# Editing a nanobody against an SRPBCC family protein

The target is an SRPBCC family protein from Bacteroidota, possibly one domain of a longer chain. The site is a helical surface and the loops beside it, and the binder is a 120-residue nanobody.

Target sequence: MNAPIDVVFAIVTNNQDWHYRSSLDDLEIIRTQGDIEEWEETANGVTIRFKTLEKIPHSFYSFKMDSKMFTGEWQATFEPEEGGKTLFTATEKIEYKNLIYRLVGYAFMDLNKFMTIYQEELTARIELEKTKAK

Starting nanobody: QVQLVETGGGLVQAGGSLRLSCAASGNISSIRSMGWFRQAPGKQRELVAAILEGGLKVYADSVKGRFTISRDNTKGSVYLQMNSLKPEDTAVYYCAASLYDEESHINTYWGRGTQVTVSS

Predicted complex (target, then binder):
């Protein structure tokens, strides 16, 4: 990411600033206690519940996902790079709750596409933040 | 692009039956899978039944033996016969259709939904 680590981390972890994500129809923060948030994202008619697992400022961020069909875990690391850039590395693990849900998930859902769009839009959001600082 | 329109919802007493229909229009020849999902107030949208690519029919455990899915490939229509309805079947029922785009990504289209209400 072409921005300092504090800028990248702030944008990634700010659940109130979600409208840049075109795949989402809604994001609702359910509960906040310190660094732990619980929220719901709704996209294309499907709602997924999220909860922060760990938030280490400017270093690490993780959360879990839960829906009727699957559970999952997402995590990201943030490392400084030359030229005031940030190495942002995100991984996601999905476990479908049974074979039927796996088959239906593969037929009706594209979680890889969702992640790809997220990364593209995050990159664009970070570039927009840099123009605001001018 | 595919548009989906559900019909057949309504109010019915427990033990009764309803038949839902979903009419597809647009690029119906590209549809790979079709199905029915439902959402009750305050709950997540859940699978009811689907006909997957290749013709495999799948059902949620809660509806097995009571609901039957069928499809008319020539019309791009899917149907859900709902028998022995229970109050817990009360929900908005959505038709879904999926197709692959040129990049092999899945695009899923939903209807507006039809309300099914089962009174005790």

Numbering runs sequentially along each chain, without an antibody numbering scheme. All structures and outcomes here are computed rather than measured, so real binding may differ.

At the start, the nanobody's framework and CDR loops surround target F108. Its CDR2 lies against target I100 and L103, while CDR3 reaches target N44, D110 and K113.

## Design 1: T108R

Binder T108, in CDR3, hydrogen-bonds through its backbone to target N44 and also bonds to the backbone of target F108. With arginine there, predicted binding improves, and T108R is carried forward.

R108 keeps those links, adds hydrogen bonds to the backbone of target A43 and N44, and packs against target N44 and F108. Binder W110 also picks up target G45. Arginine's reach and hydrogen-bond donors probably suit these exposed backbone carbonyls.

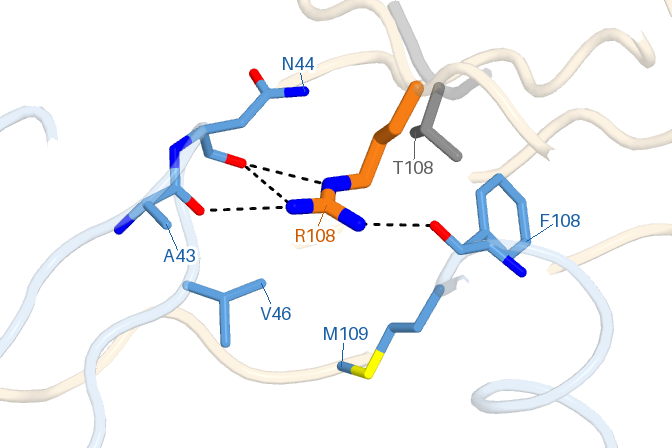
T108R beside target A43, N44 and F108, with the old side chain gray, the new one orange and the target's residues blue. In every panel, a dashed line is a polar contact in that particular model; a bond that most other predictions lack is treated as absent in the text.

## Design 2: H105F

Binder H105, in CDR3, rests against target K113. With H105F included, this nanobody is expected to fall far behind the best design so far. The model finds no convincing pose, leaving no contacts to explain the drop.

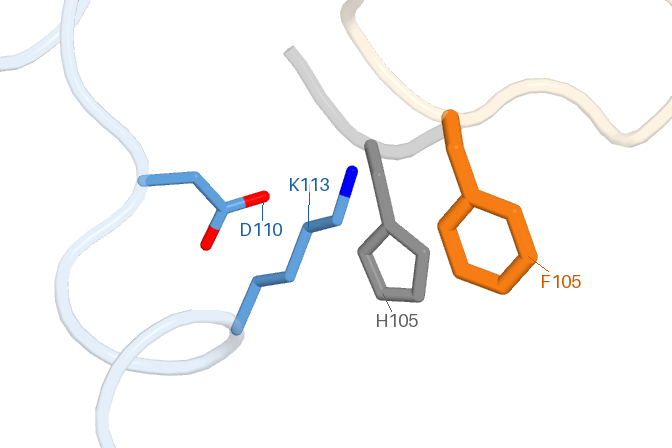
H105F laid onto the earlier design's pose, near target D110 and K113.

## Design 3: S33A, V58M, H105N and R108F

Binder S33 (CDR1) touches target F108, V58 (CDR2) touches target I100, H105 meets target K113, and R108 bonds to the target's backbone. Together, these edits badly impair predicted binding. The complex is too uncertain to interpret, and no single edit can be blamed.

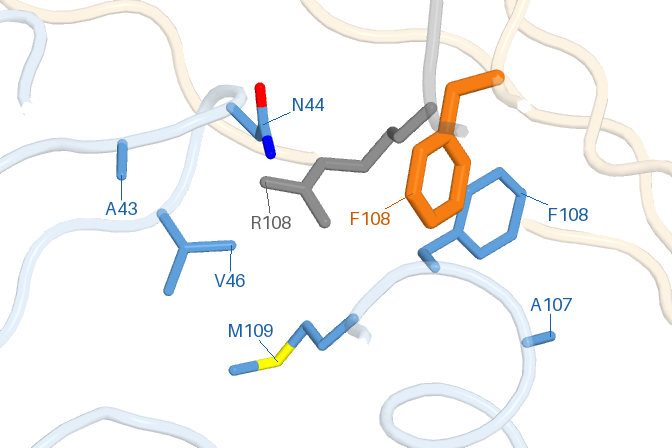
R108F near target A43, N44 and F108.

## Design 4: R108N

Binder R108 bridges target A43, N44 and F108. Modelled with the target, the asparagine variant looks like a far weaker binder and has no reliable pose. Asparagine may lack the reach, though length cannot be the whole story, since the short starting threonine does dock.

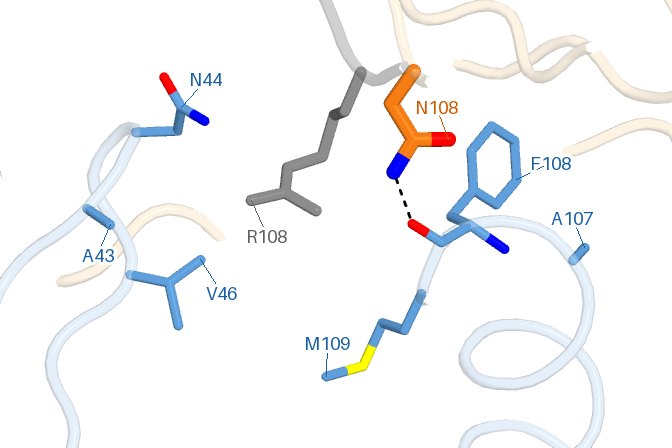
R108N near target A43, N44 and F108.

## Design 5: A97L

Binder A97, in CDR3, only grazes target F108. With leucine, predicted affinity drops sharply and no clear binding mode emerges. The larger side chain may crowd the base of the loop.

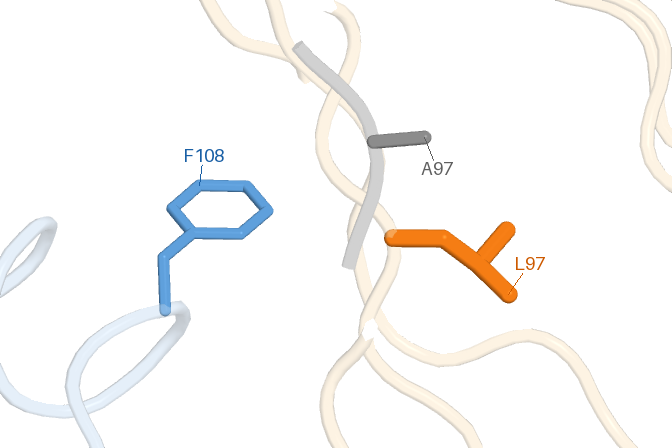
A97L beside target F108.

## Design 6: S33N

Binder S33 sits against the ring of target F108. Against the best design so far, S33N is predicted to lose by a wide margin. Its placement is uncertain, so the cause is unclear.

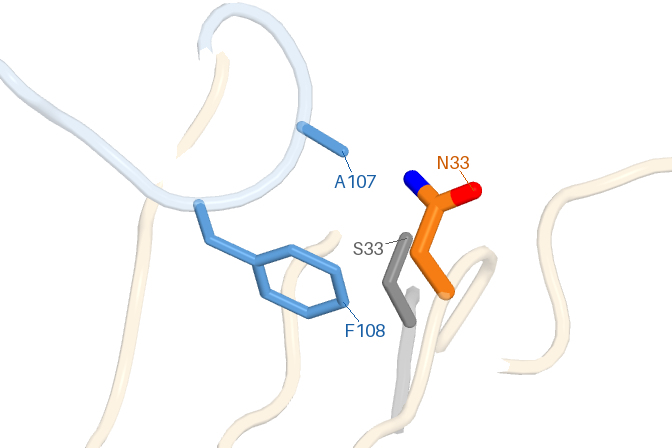
S33N beside target A107 and F108.

## Design 7: E103R

Binder E103, in CDR3, has no lasting contact with the target. After the charge reversal, predicted binding appears unaffected. The arginine finds no steady partner either, which probably explains the tie. The best design so far still carries only T108R.

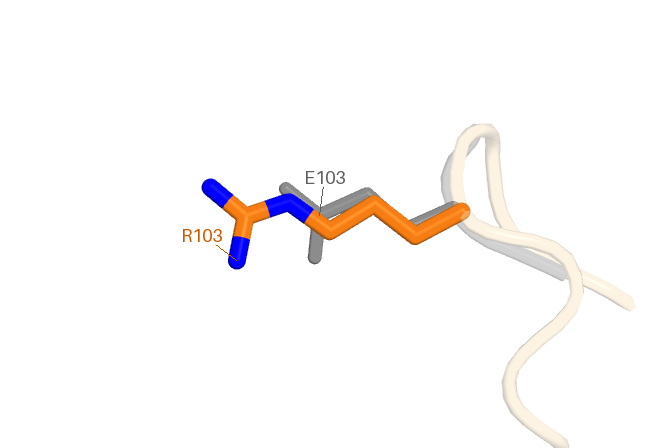
E103R, with no target residue close enough to draw.

## Design 8: A96D

Binder A96, at the base of CDR3, packs against target F108. With aspartate there, the nanobody is expected to track the best design so far closely, and the edit is not kept.

D96 still touches target F108, while binder R108 loses its bonds to the backbone of target A43 and N44 and its packing against N44. The contacts don't explain why this costs so little.

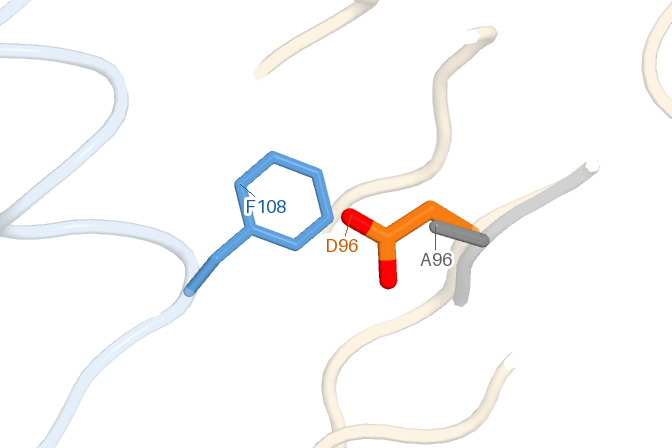
A96D beside target F108.

## Design 9: S98Q, I106V, N107S and R108Y

All these edits fall in CDR3. Binder S98 bonds to the backbone of target A107, I106 lies along target A107 to D110, N107 brushes target K113, and R108 holds target N44 and F108. The combination greatly weakens predicted binding. With no trustworthy pose, the edits' separate effects are unknown.

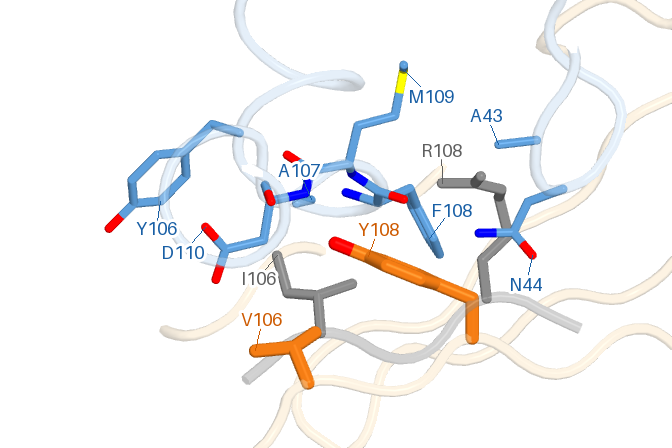
R108Y and I106V near target N44 and Y106 to D110.

## Design 10: L52I, Y59F, A97S and R108G

In CDR2, binder L52 touches target L103 and Y59 skims target I100. In CDR3, A97 grazes target F108 and R108 bonds around target N44. This variant models as a much weaker binder, without a settled pose. Glycine removes arginine's side-chain contacts and may loosen the loop, but the other edits could matter too.

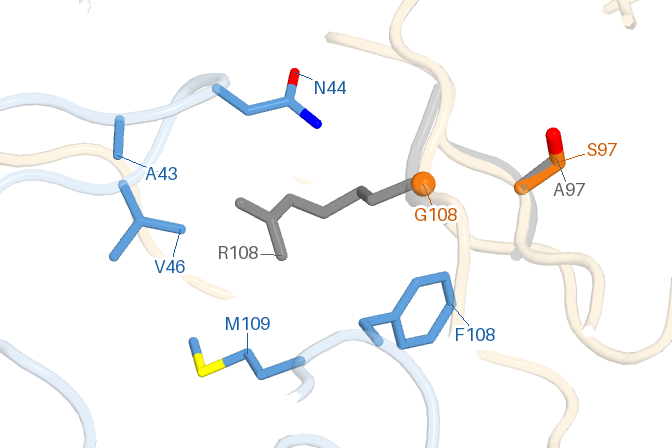
R108G and A97S laid onto the earlier design's pose, near target A43, N44 and F108.

## Design 11: S98N

Binder S98 bonds to the backbone of target A107 and packs against target F108. With asparagine, computed affinity falls steeply and the model cannot place the nanobody with confidence. Serine's small hydroxyl may fit a space that an amide does not.

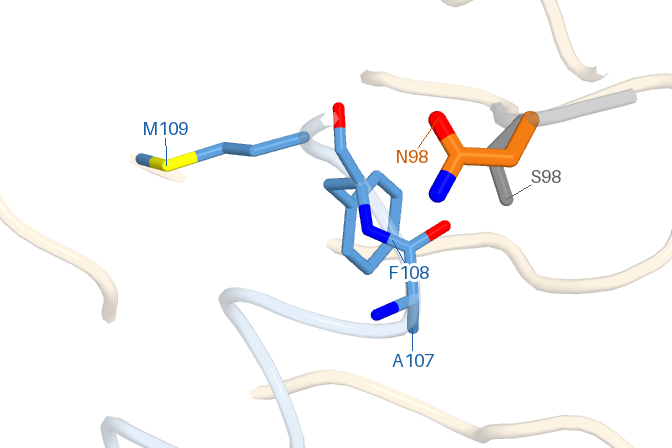
S98N laid onto the earlier design's pose, near target A107, F108 and M109.

## Design 12: R108Y

Binder R108 ties CDR3 to target A43, N44 and F108. Against the best design so far, tyrosine on its own is predicted to lose.

The pose shifts, and Y108 lies along target A107 to D110, without the bonds to N44. Binder S33, F37 and Q39 gain contacts, but binder Q44 and E46 let go of target K68, and binder L47 leaves target Y101. The rigid ring probably fits poorly beside target N44.

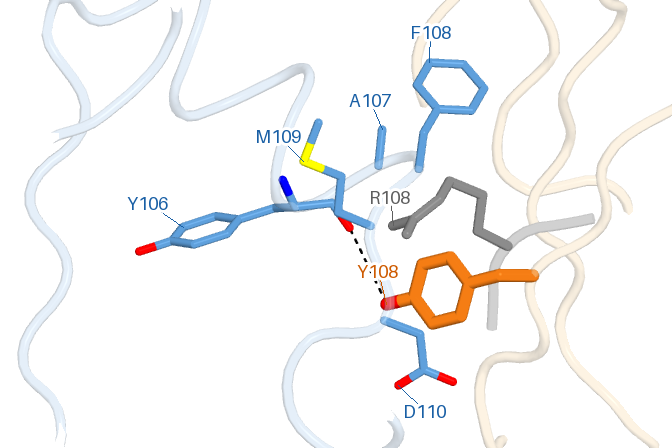
R108Y near target Y106 to D110, with the old binder laid onto the new pose.

## Design 13: S33N, E103R, S104R and I106L

Binder S33 touches target F108, E103 and S104 have no steady partners, and I106 packs along target A107 to M109 with a backbone bond to D110. With these edits together, predicted binding is enhanced, and all join T108R in the best design so far.

N33 bonds to the backbone of target A107 and packs against A107 and F108. R103 forms a salt bridge with target E120, while R104 just brushes target D110. L106 keeps the backbone bond and packs against target A107, F108 and D110. Binder E46 loses its packing against target K68.

Alone, S33N was predicted to be far worse and E103R neutral. The gain may depend on the edits working together, and none can take sole credit.

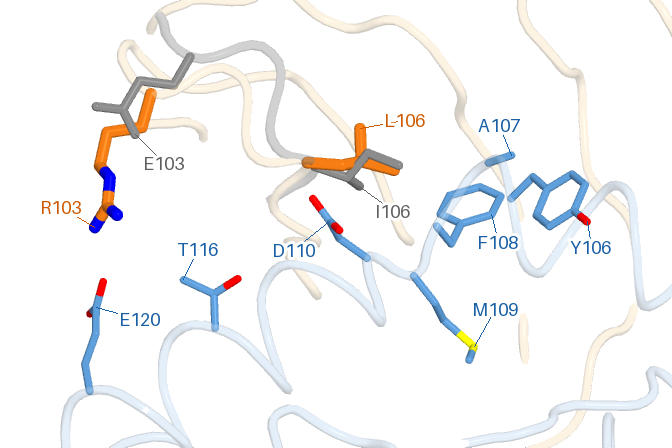
I106L and E103R with target Y106 to D110, T116 and E120.

## Design 14: H105F

Binder H105 still rests against target K113, now between new neighbors in CDR3. With H105F included, this nanobody is expected to outbind the best design so far, and the edit is kept.

F105 packs against target K113, T116 and I117, a helical patch that plausibly suits a hydrophobic ring. The same edit gave a large predicted loss in design 2, so the intervening edits may position the loop to use this patch.

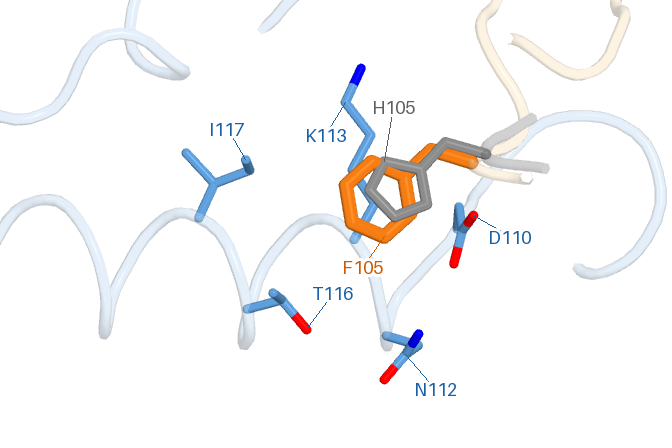
H105F beside target K113, T116 and I117.

## Design 15: R108L

Binder R108 now bonds to and packs against target N44 and F108. Leucine leaves predicted binding about where it was, so arginine stays.

L108 retains the bond from its own backbone to target N44 and the packing against target F108. Binder Q44 gains a bond to the backbone of target T47. In this setting, arginine's charge and side-chain hydrogen bonds seem dispensable.

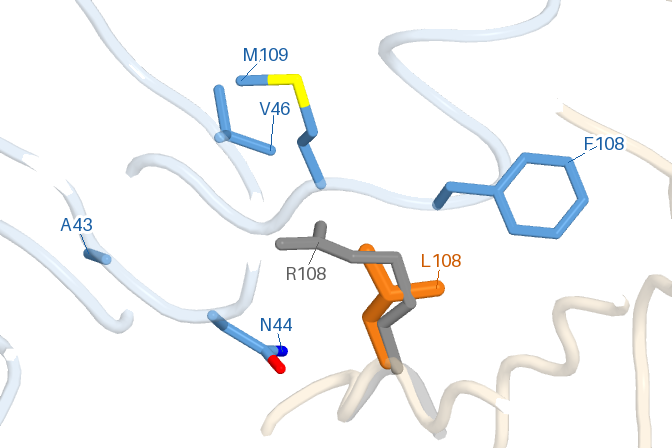
R108L near target A43, N44 and F108.

## Design 16: L106K

Binder L106 packs against target A107, F108 and D110, with a backbone bond to D110. The lysine variant is modelled as a far weaker binder and has no dependable pose. Despite the nearby aspartate, a charge probably sits poorly where leucine and isoleucine cover nonpolar surface.

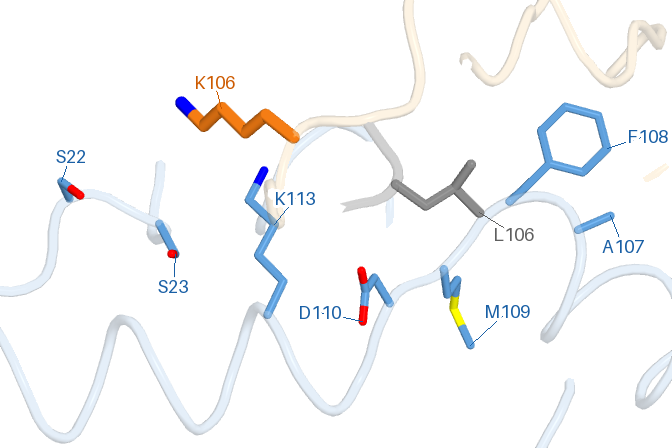
L106K laid onto the earlier design's pose, near target A107 to D110 and K113.

## Design 17: N33Q, L52F, S98T and L106Y

Binder N33 and S98 bond to the backbone of target A107, L52 touches target L103, and L106 covers target A107, F108 and D110. With these edits, predicted affinity is sharply down, and no credible pose forms. Each enlarges a side chain, so crowding is plausible, though none is tested alone.

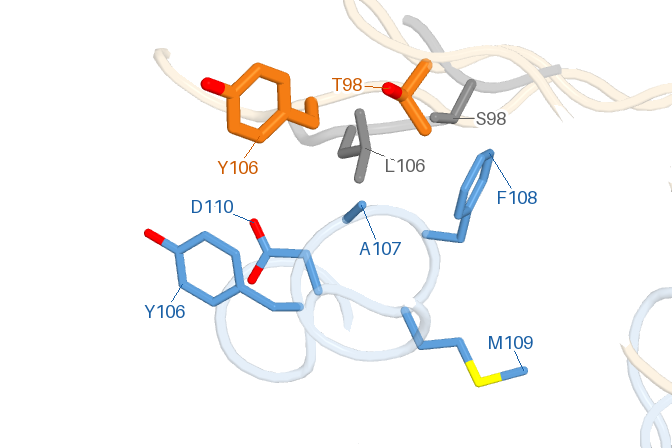
L106Y and S98T near target Y106 to D110.

## The final design

The best overall is design 14, carrying S33N, E103R, S104R, H105F, I106L and T108R. It is predicted to bind far better than the start, with a confidently modelled interface.

Final sequence: QVQLVETGGGLVQAGGSLRLSCAASGNISSIRNMGWFRQAPGKQRELVAAILEGGLKVYADSVKGRFTISRDNTKGSVYLQMNSLKPEDTAVYYCAASLYDERRFLNRYWGRGTQVTVSS

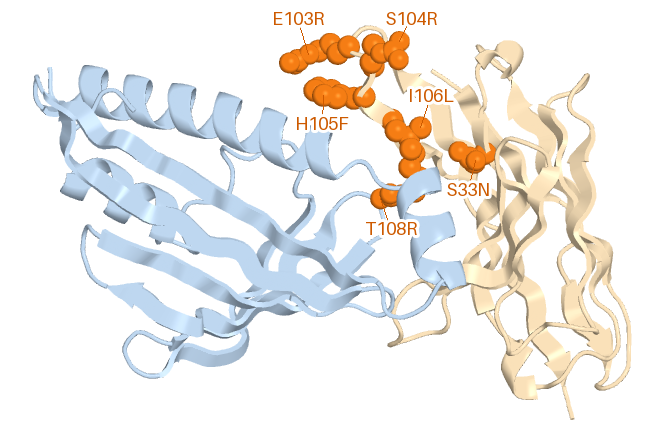
The final complex, with the target pale blue, the binder pale orange and the side chains that differ from the start as orange spheres.

## What this target wants

The predictions favor a close fit around target F108, supplied by binder N33, A50, A96, S98, L106 and R108. Binder N33 and S98 also bond to the backbone of target A107. Small residues are preferred at binder 97 and 98, and a branched hydrophobe at 106. Nonpolar binder F37, L47 and L52 cover target V104 and L103.

Around that core, the models favor arginine at binder 108, or leucine in the final setting, with the backbone bonded to target N44. Binder W110 also holds N44, N107 bonds to target K113, and E46 and R103 pair with target K68 and E120. Phenylalanine at binder 105 covers target K113, T116 and I117.

The predictions argue against leucine at binder 97, asparagine at 98, lysine at 106, and asparagine or tyrosine at 108. They favor N33 and F105 only alongside the remodelled CDR3, so an edit that fares badly in one setting can be worth trying again in another.